# Nanobody mutations against Replication factor A protein 3

A glycine, with no side chain to cover its backbone, lay between an isoleucine and a lysine at the modelled binding site on Replication factor A protein 3 from Mamiellales. Nothing here was measured: all structures and binding effects were computational predictions.

Target sequence: MDDSAPRPRVNGEALVNFIGKTVLVVGEVTPRDANSATVKTADDKMITVNLAGAGAFGSKYVEFEATVDGADCVTECSRVEFGDDFDQYSYGELCKLINGKSKELFY

Starting nanobody: QVQLVESGGGLVQAGGSLRLSCGASGTSISTYFMGWYRQASGKQRELVASISPNGYPYYADSVKGRFTISRDNAKNTVYLQMNSLKPEDTAVYYCKANDPSDYDDYDYWGQGTQVTVSS

Predicted structure:
Amino acid sequence: MDDSAPRPRVNGEALVNFIGKTVLVVGEVTPRDANSATVKTADDKMITVNLAGAGAFGSKYVEFEATVDGADCVTECSRVEFGDDFDQYSYGELCKLINGKSKELFY
Amino acid sequence: QVQLVESGGGLVQAGGSLRLSCGASGTSISTYFMGWYRQASGKQRELVASISPNGYPYYADSVKGRFTISRDNAKNTVYLQMNSLKPEDTAVYYCKANDPSDYDDYDYWGQGTQVTVSS
């Protein structure tokens, strides 16, 4: 069984290209209810995360491994909480570089 | 392994309706993303609608409010209800299935069903 394929790291604007696929998406979380949160990605898109875990977060920034349900909606597989001093601006610039240089390699 | 068979296509007048079906065999679709794509002559295949294993739908802007995707896991079937059809909806419609929880996450495609909308 091959378990080595890395998840593509995808910002908000690119989510539509990954519908049905598992991706990594990072952003600033705001809880909505027990089963969902709003996430502001580094490219300033607002997306909904359908949560698998608790609807409360100990960190401002969270990385989700998630399946993409739609252009602005994903379903959580797992999460990694970052600290409140995560540099979302630098992360957003990294995402632009990845998408600009090697877009076909990530889609 | 997974085989997908589309049906329900045909010729219809503009403003009319059609219901496409995609029957799956070889596996249960309960963990699968199911989707409908279409390809008009001379154009690239484009996503029309998708539905997650949990029943969450997504629609391309060109079909929102007119098309409805649904799934019936007990019948191993996905449907596309197409209302208010326009000539620009004319295309071959393909069913797609993938399971992101599978280690290879392979995309399975049907052979397509023709939809022709006359003006």

Numbering ran sequentially along each chain, without an antibody scheme. Residues marked "target" belong to the target, and all others to the nanobody.

In the starting model, F33 in the binding loop CDR1 lay against target G20, V68 and D69. Y56 and Y58 provided packing from CDR2, while D105 and D107 in CDR3 formed salt bridges with target K21. Each variant was made from the incumbent, the best design so far.

## Variant 1: F33L/Y56Q/D105E

F33L/Y56Q/D105E was predicted to bind far more weakly than the starting design. It removed the rings lying against target G20, V68, D69 and C73, and lengthened an acid paired with target K21. Lost aromatic packing was a plausible cause, but no reliable complex emerged to show it.

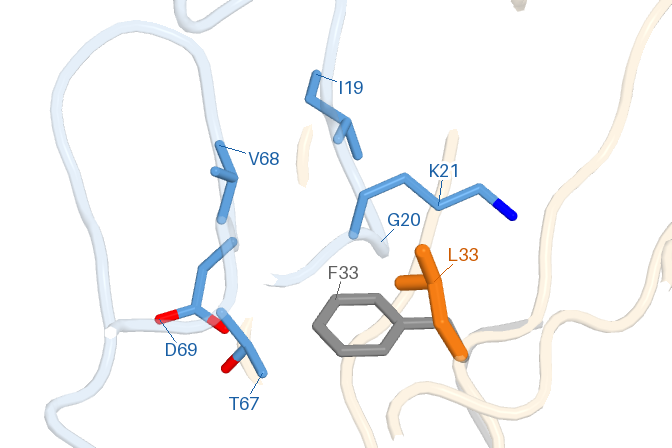
F33L overlaid on the starting pose, with the old side chain gray, the new one orange and target residues, including G20, V68 and D69, blue. Only one of the repeated predictions is pictured each time, with dashes for its possible hydrogen bonds; only those that persist from model to model count as bonds in the text.

## Variant 2: P100T

P100T underperformed severely in silico. P100 in CDR3 had rested on target T67, and the threonine variant could not be placed with confidence. Proline restricts its own backbone, so it may have held the loop in a shape that suited the target.

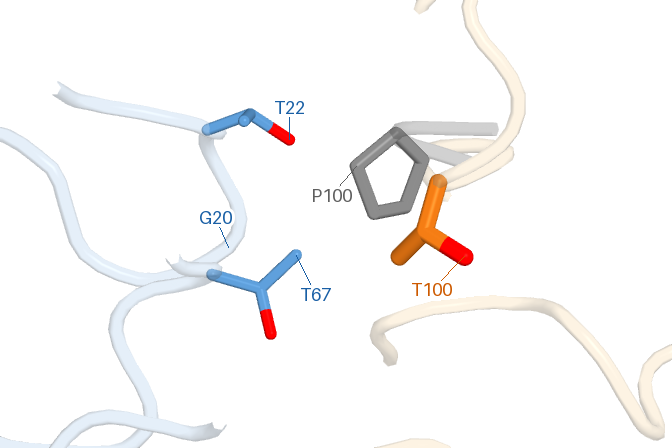
P100T overlaid on the starting pose, near target T22 and T67.

## Variant 3: N98R/P100K/Y103S

Predicted binding was also much weaker for N98R/P100K/Y103S. In CDR3, N98 had hydrogen-bonded to the backbone of target G20, and Y103 had grazed target D2. The new geometry was uncertain, and losing the proline could by itself have explained the decline.

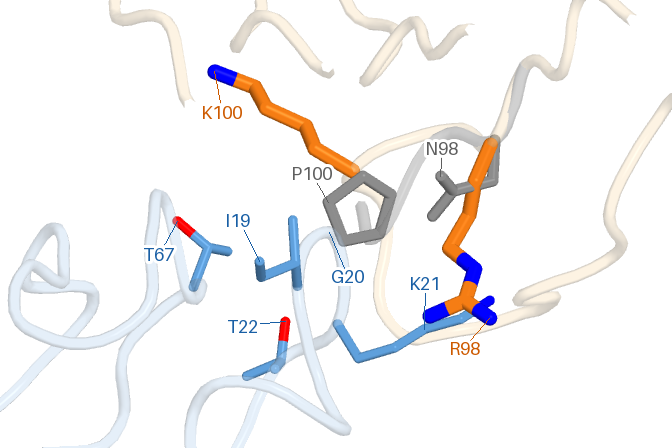
N98R/P100K overlaid on the starting pose, near target G20, K21 and T67.

## Variant 4: F33H/S52N/D105F

F33H/S52N/D105F was predicted to bind more tightly and became the incumbent. H33 stayed against target G20 and hydrogen-bonded to the backbone of target V68. In CDR2, S52 had only brushed target D69, whereas N52 hydrogen-bonded to target T75. F105 exchanged a salt bridge for packing against target P8, F18 and K21, whose rings and lysine methylenes plausibly suited a nonpolar partner.

The pose also shifted. S50 gained a hydrogen bond to the backbone of target D69, Y58 left target I19 and engaged target D69 and D72, and Y56 lost its packing. No single mutation could be credited.

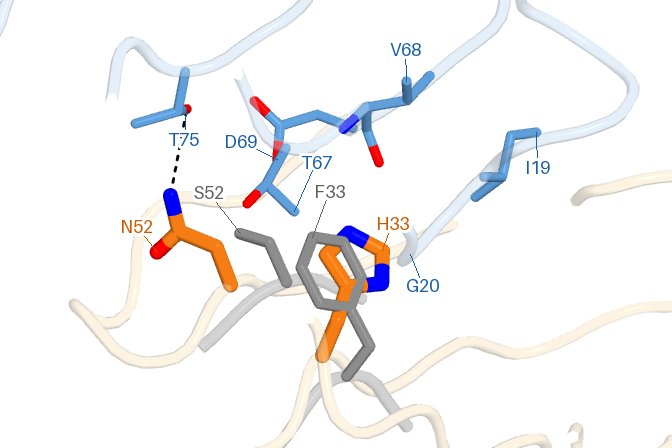
F33H/S52N with target G20, V68, D69 and T75.

## Variant 5: H33F/N98R/F105D

H33F/N98R/F105D underperformed the new incumbent by a wide margin in silico, leaving no dependable pose. Positions 33 and 105 reverted, the latter giving up the ring against target P8, F18 and K21. Arginine may also have fitted poorly where N98 had touched target G20, next to the positive target K21.

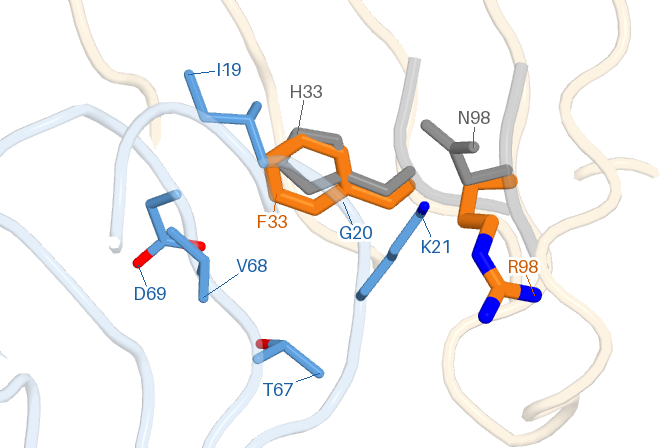
H33F/N98R with target G20, K21 and V68.

## Variant 6: H33T/P100V/Y103H

H33T/P100V/Y103H was predicted to bind much more weakly, and its contacts were unresolved. It shortened the side chain reaching target V68, replaced the proline at target T22 and T67, and shrank the ring against target D2, A5 and R7. Any of these could have contributed.

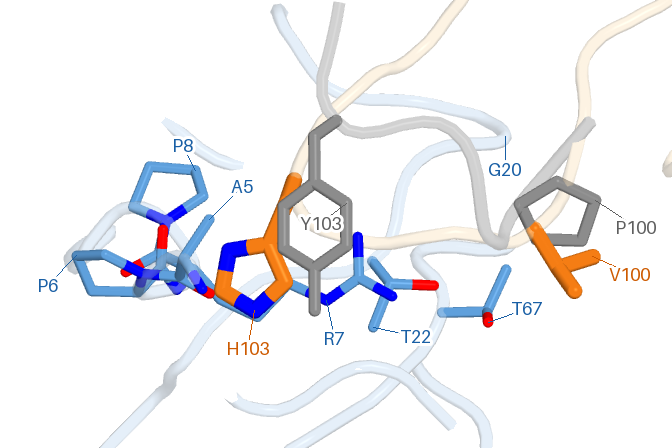
P100V/Y103H overlaid on the incumbent's pose, near target R7, T22 and T67.

## Variant 7: P100R

P100R alone greatly underperformed in silico. The proline had contacted target T67 while its backbone hydrogen-bonded to target T22, and arginine yielded no trustworthy arrangement. With a small polar and a long charged replacement both unfavorable, proline's own shape seemed to matter.

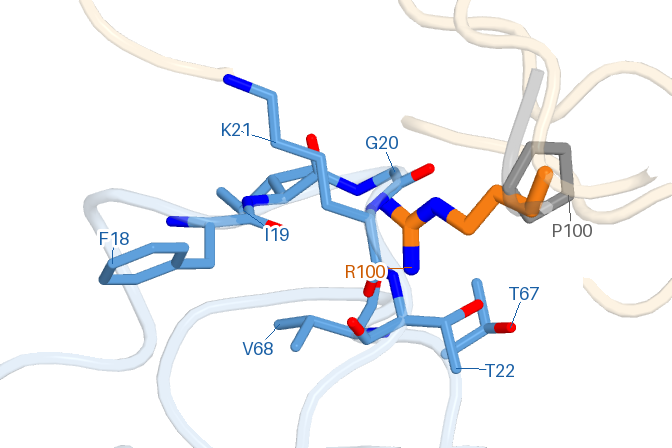
P100R overlaid on the incumbent's pose, near target K21, T22 and T67.

## Variant 8: S50K/N98Y/Y103D

For S50K/N98Y/Y103D, far weaker binding was predicted. Small residues at target D69 and G20 became bulky, and an acid replaced the ring beside target D2, A5 and R7. Crowding and lost packing were reasonable suspects, though the model was too uncertain to confirm either.

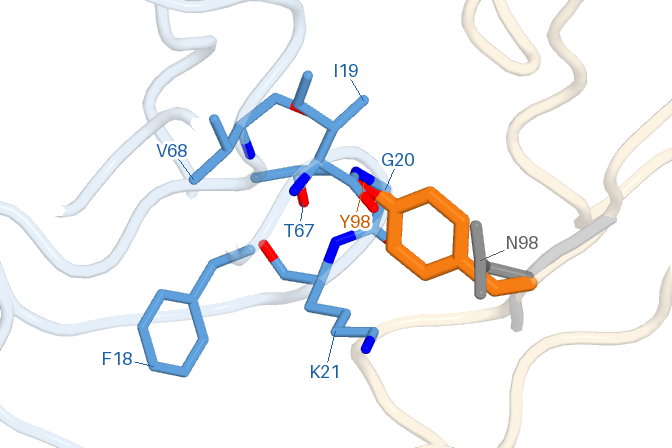
N98Y overlaid on the incumbent's pose, near target I19, G20 and K21.

## Variant 9: H33R/D99N/F105Y

H33R/D99N/F105Y underperformed heavily in silico and had no well-defined placement. D99 in CDR3 had only skimmed target G20, so suspicion fell more on the other mutations. Arginine may have been too long for the space at target G20 and V68, or the added hydroxyl ill-suited to target P8 and F18.

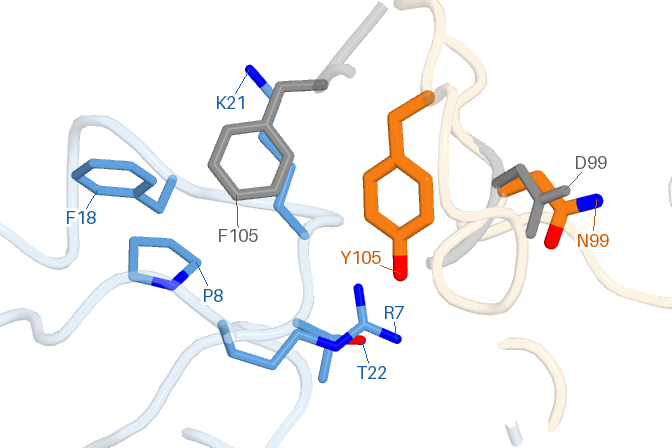
D99N/F105Y overlaid on the incumbent's pose, near target P8, F18 and K21.

## Variant 10: H33R/S101D/F105W

H33R/S101D/F105W was likewise predicted to bind far more weakly. S101 in CDR3 had hydrogen-bonded to target R7 through its backbone, which aspartate could in principle also do. The repeated arginine or the larger ring at target P8 and F18 may have interfered, but no reliable contacts distinguished these explanations.

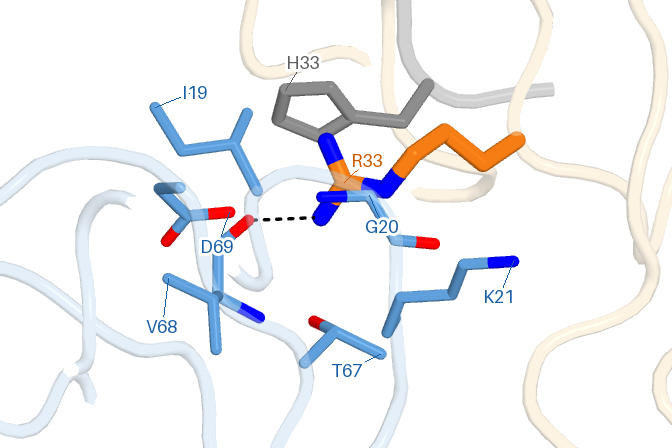
H33R with target G20, V68 and D69.

## Variant 11: S50R/Y58F/Y103D

In silico, S50R/Y58F/Y103D underperformed sharply. It removed the CDR2 hydroxyls that had likely bonded to target D72 and the backbone of target D69, along with the ring on target R7. The complex was poorly defined, and offering that arginine an acid did not rescue the combination.

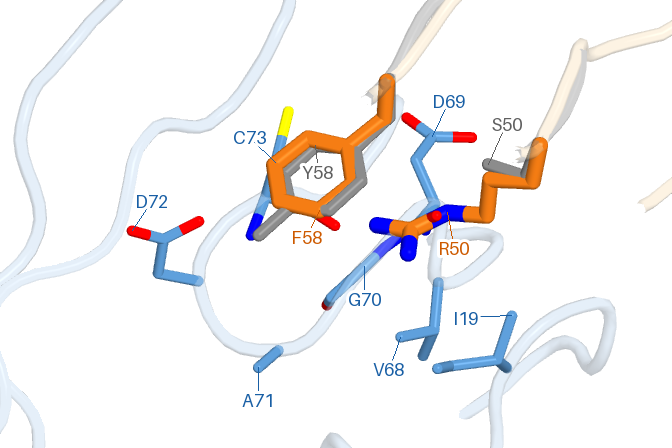
S50R/Y58F overlaid on the incumbent's pose, near target D69 and D72.

## Variant 12: H33T/D99G/D102N

H33T/D99G/D102N was predicted to bind more weakly. T33 touched target I19 instead of target G20 and V68. In CDR3, the G99 backbone hydrogen-bonded to target K21, and position 102 lost a faint contact with target R7.

Elsewhere, N52 switched its hydrogen bond from target T75 to target D69, and Y58 traded target D69 and D72 for target A71. The new contacts apparently did not repay those lost.

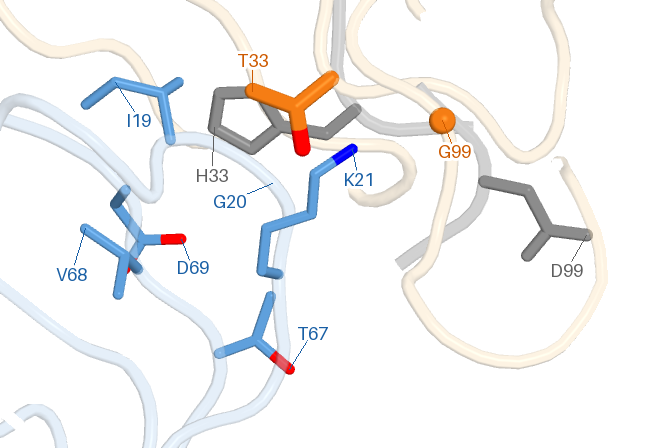
H33T/D99G with target I19, G20 and K21.

## Variant 13: H33T/S50K/Y103K

Much weaker binding was computed for H33T/S50K/Y103K, with no settled pose. Besides shortening the residue at target G20, it put lysines where serine had met target D69 and tyrosine had met target R7. The first may have been too long despite the favorable charge, and the second may have been repelled.

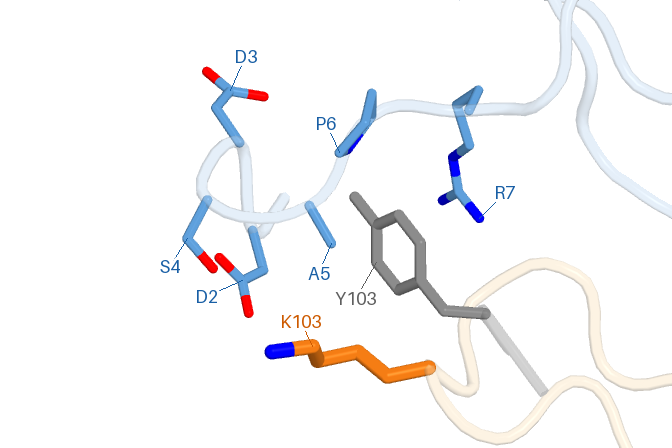
Y103K overlaid on the incumbent's pose, near target D2, A5 and R7.

## Variant 14: H33D/N98S/Y103F

H33D/N98S/Y103F underperformed drastically in silico. It introduced an acid near target D69, shortened N98 at target G20 and removed the hydroxyl from the ring beside target R7. Repulsion and looser packing were possible causes, but the new contacts could not be established.

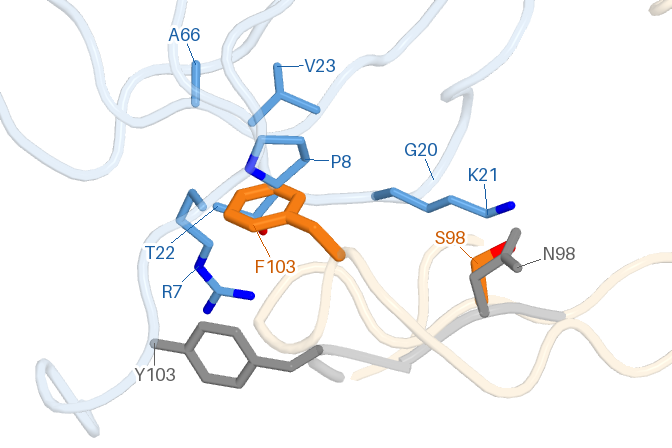
N98S/Y103F overlaid on the incumbent's pose, near target R7, G20 and K21.

## Variant 15: H33F

H33F outperformed the incumbent in silico and was carried forward. The restored phenylalanine gave up the hydrogen bond to target V68 but covered target I19, G20 and D69. Broad, flat packing over the glycine seemed worth more than that polar contact. N98 also gained contact with target K21, while K96 came near the same lysine despite their like charges.

This result suggested that N98R, F105D or both had hurt variant 5. It also left S52N/D105F as the only differences from the start, so that pair was favorable without the histidine.

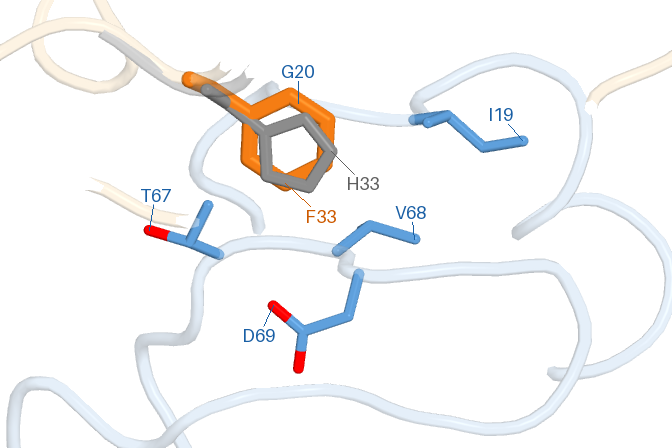
H33F with target I19, G20, V68 and D69.

## Variant 16: N52S/P53Y/S101R

Tighter binding was predicted for N52S/P53Y/S101R, which became the incumbent. P53 in CDR2 had made no steady contact, whereas Y53 lay against target T75 and C77 and hydrogen-bonded to the backbone of target E76. Tyrosine's ring and hydroxyl plausibly suited this strand. S52 settled against target T75, which N52 had by then only grazed, and Y56 gained hydrogen bonds to the backbones of target N35 and L51.

R101 kept only a faint contact with target R7 in place of a backbone hydrogen bond. N98 lost its hydrogen bond to target G20, and K96 no longer sat close to target K21. The contacts pointed toward CDR2 as the source of the gain, although no mutation was isolated.

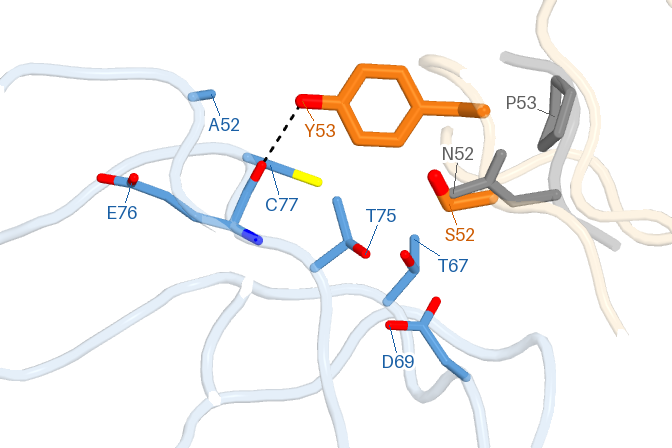
N52S/P53Y with target T75, E76 and C77.

## Variant 17: Y56S/Y58F/Y103G

Y56S/Y58F/Y103G was predicted to bind far more weakly and could not be positioned reliably. Y56 had contacted target N35, N50, L51 and T75, Y58 had hydrogen-bonded to target D72, and Y103 had leaned on target R7. Stripping rings and hydroxyls from both loops probably removed too much of the interface.

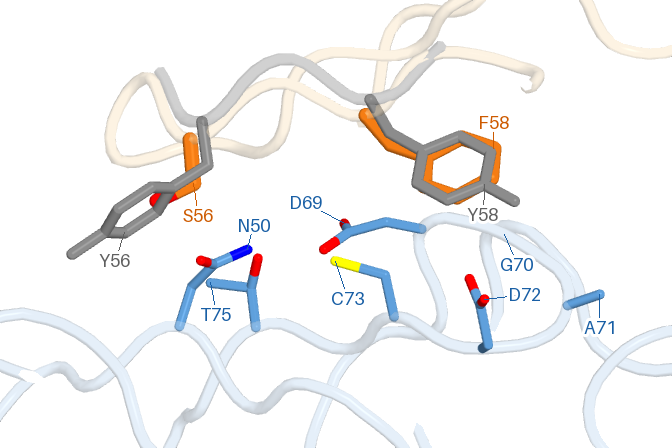
Y56S/Y58F with target N50, D69, D72 and T75.

## Variant 18: S52Y/Y53F/D107Q

S52Y/Y53F/D107Q underperformed by a large margin in silico. Tyrosine may have crowded target T75, F53 lacked a hydroxyl to offer target E76, and neutral Q107 could not keep the salt bridge with target K21. Without a credible pose, these costs remained inferences.

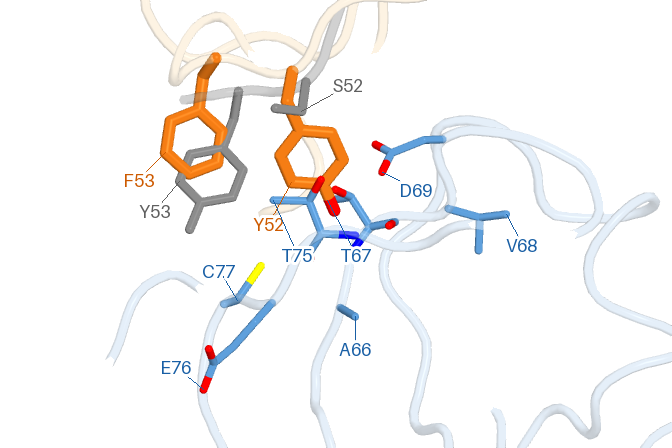
S52Y/Y53F overlaid on the incumbent's pose, near target T75, E76 and C77.

## Variant 19: Y103W

Y103W was predicted to bind more weakly and was not kept. The larger ring rested on target A5 rather than target R7, and the backbones of P100 and D102 lost their hydrogen bonds to that arginine. Y56 also lost its bond to target N35. Tyrosine may have helped hold the arginine against CDR3 in a way tryptophan could not.

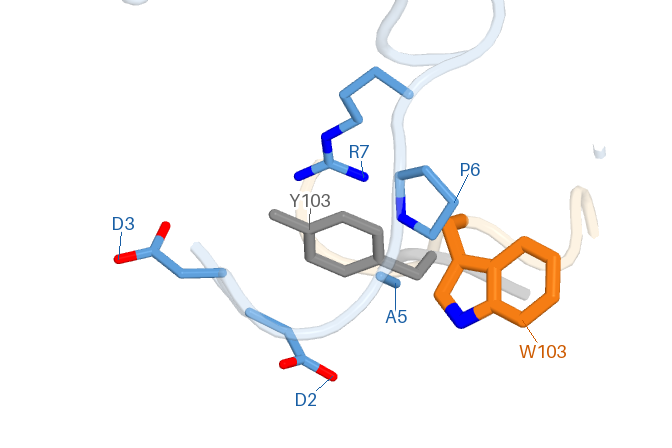
Y103W with target A5 and R7.

## The final design

Variant 16 was the best design overall and was predicted to bind far more tightly than the start, with a confidently modelled interface. Positions 33 and 52 had reverted, leaving the net mutations P53Y/S101R/D105F.

Final nanobody: QVQLVESGGGLVQAGGSLRLSCGASGTSISTYFMGWYRQASGKQRELVASISYNGYPYYADSVKGRFTISRDNAKNTVYLQMNSLKPEDTAVYYCKANDPRDYDFYDYWGQGTQVTVSS

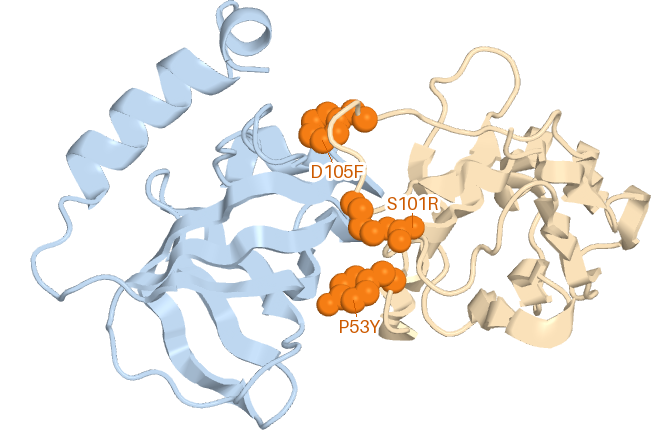
The final complex, with the target pale blue, the nanobody pale orange and the side chains of P53Y/S101R/D105F as orange spheres.

## What the predictions favored

Around target G20, the predictions favored flat, nonpolar cover from F33, with the compact N98 alongside. They also favored designs with F105 against target P8, F18 and K21, while the acidic D107 paired with that lysine. In the rest of CDR3, proline was preferred at 100, by target T22 and T67, and tyrosine at 103, against target R7. R101 had no demonstrated benefit of its own.

In CDR2, the favored pattern combined small residues at 50 and 52, by target D69 and T75, with tyrosines that both packed and hydrogen-bonded: Y53 along target T75 to C77, Y56 at target N35 and L51, and Y58 around target D72.

Single mutations argued most directly against replacing P100, enlarging Y103 to tryptophan or using histidine at 33. Combined mutations suggested, less firmly, avoiding long cations at 50, bulky residues at 98, small or charged residues at 33, and removal of the CDR2 tyrosine hydroxyls.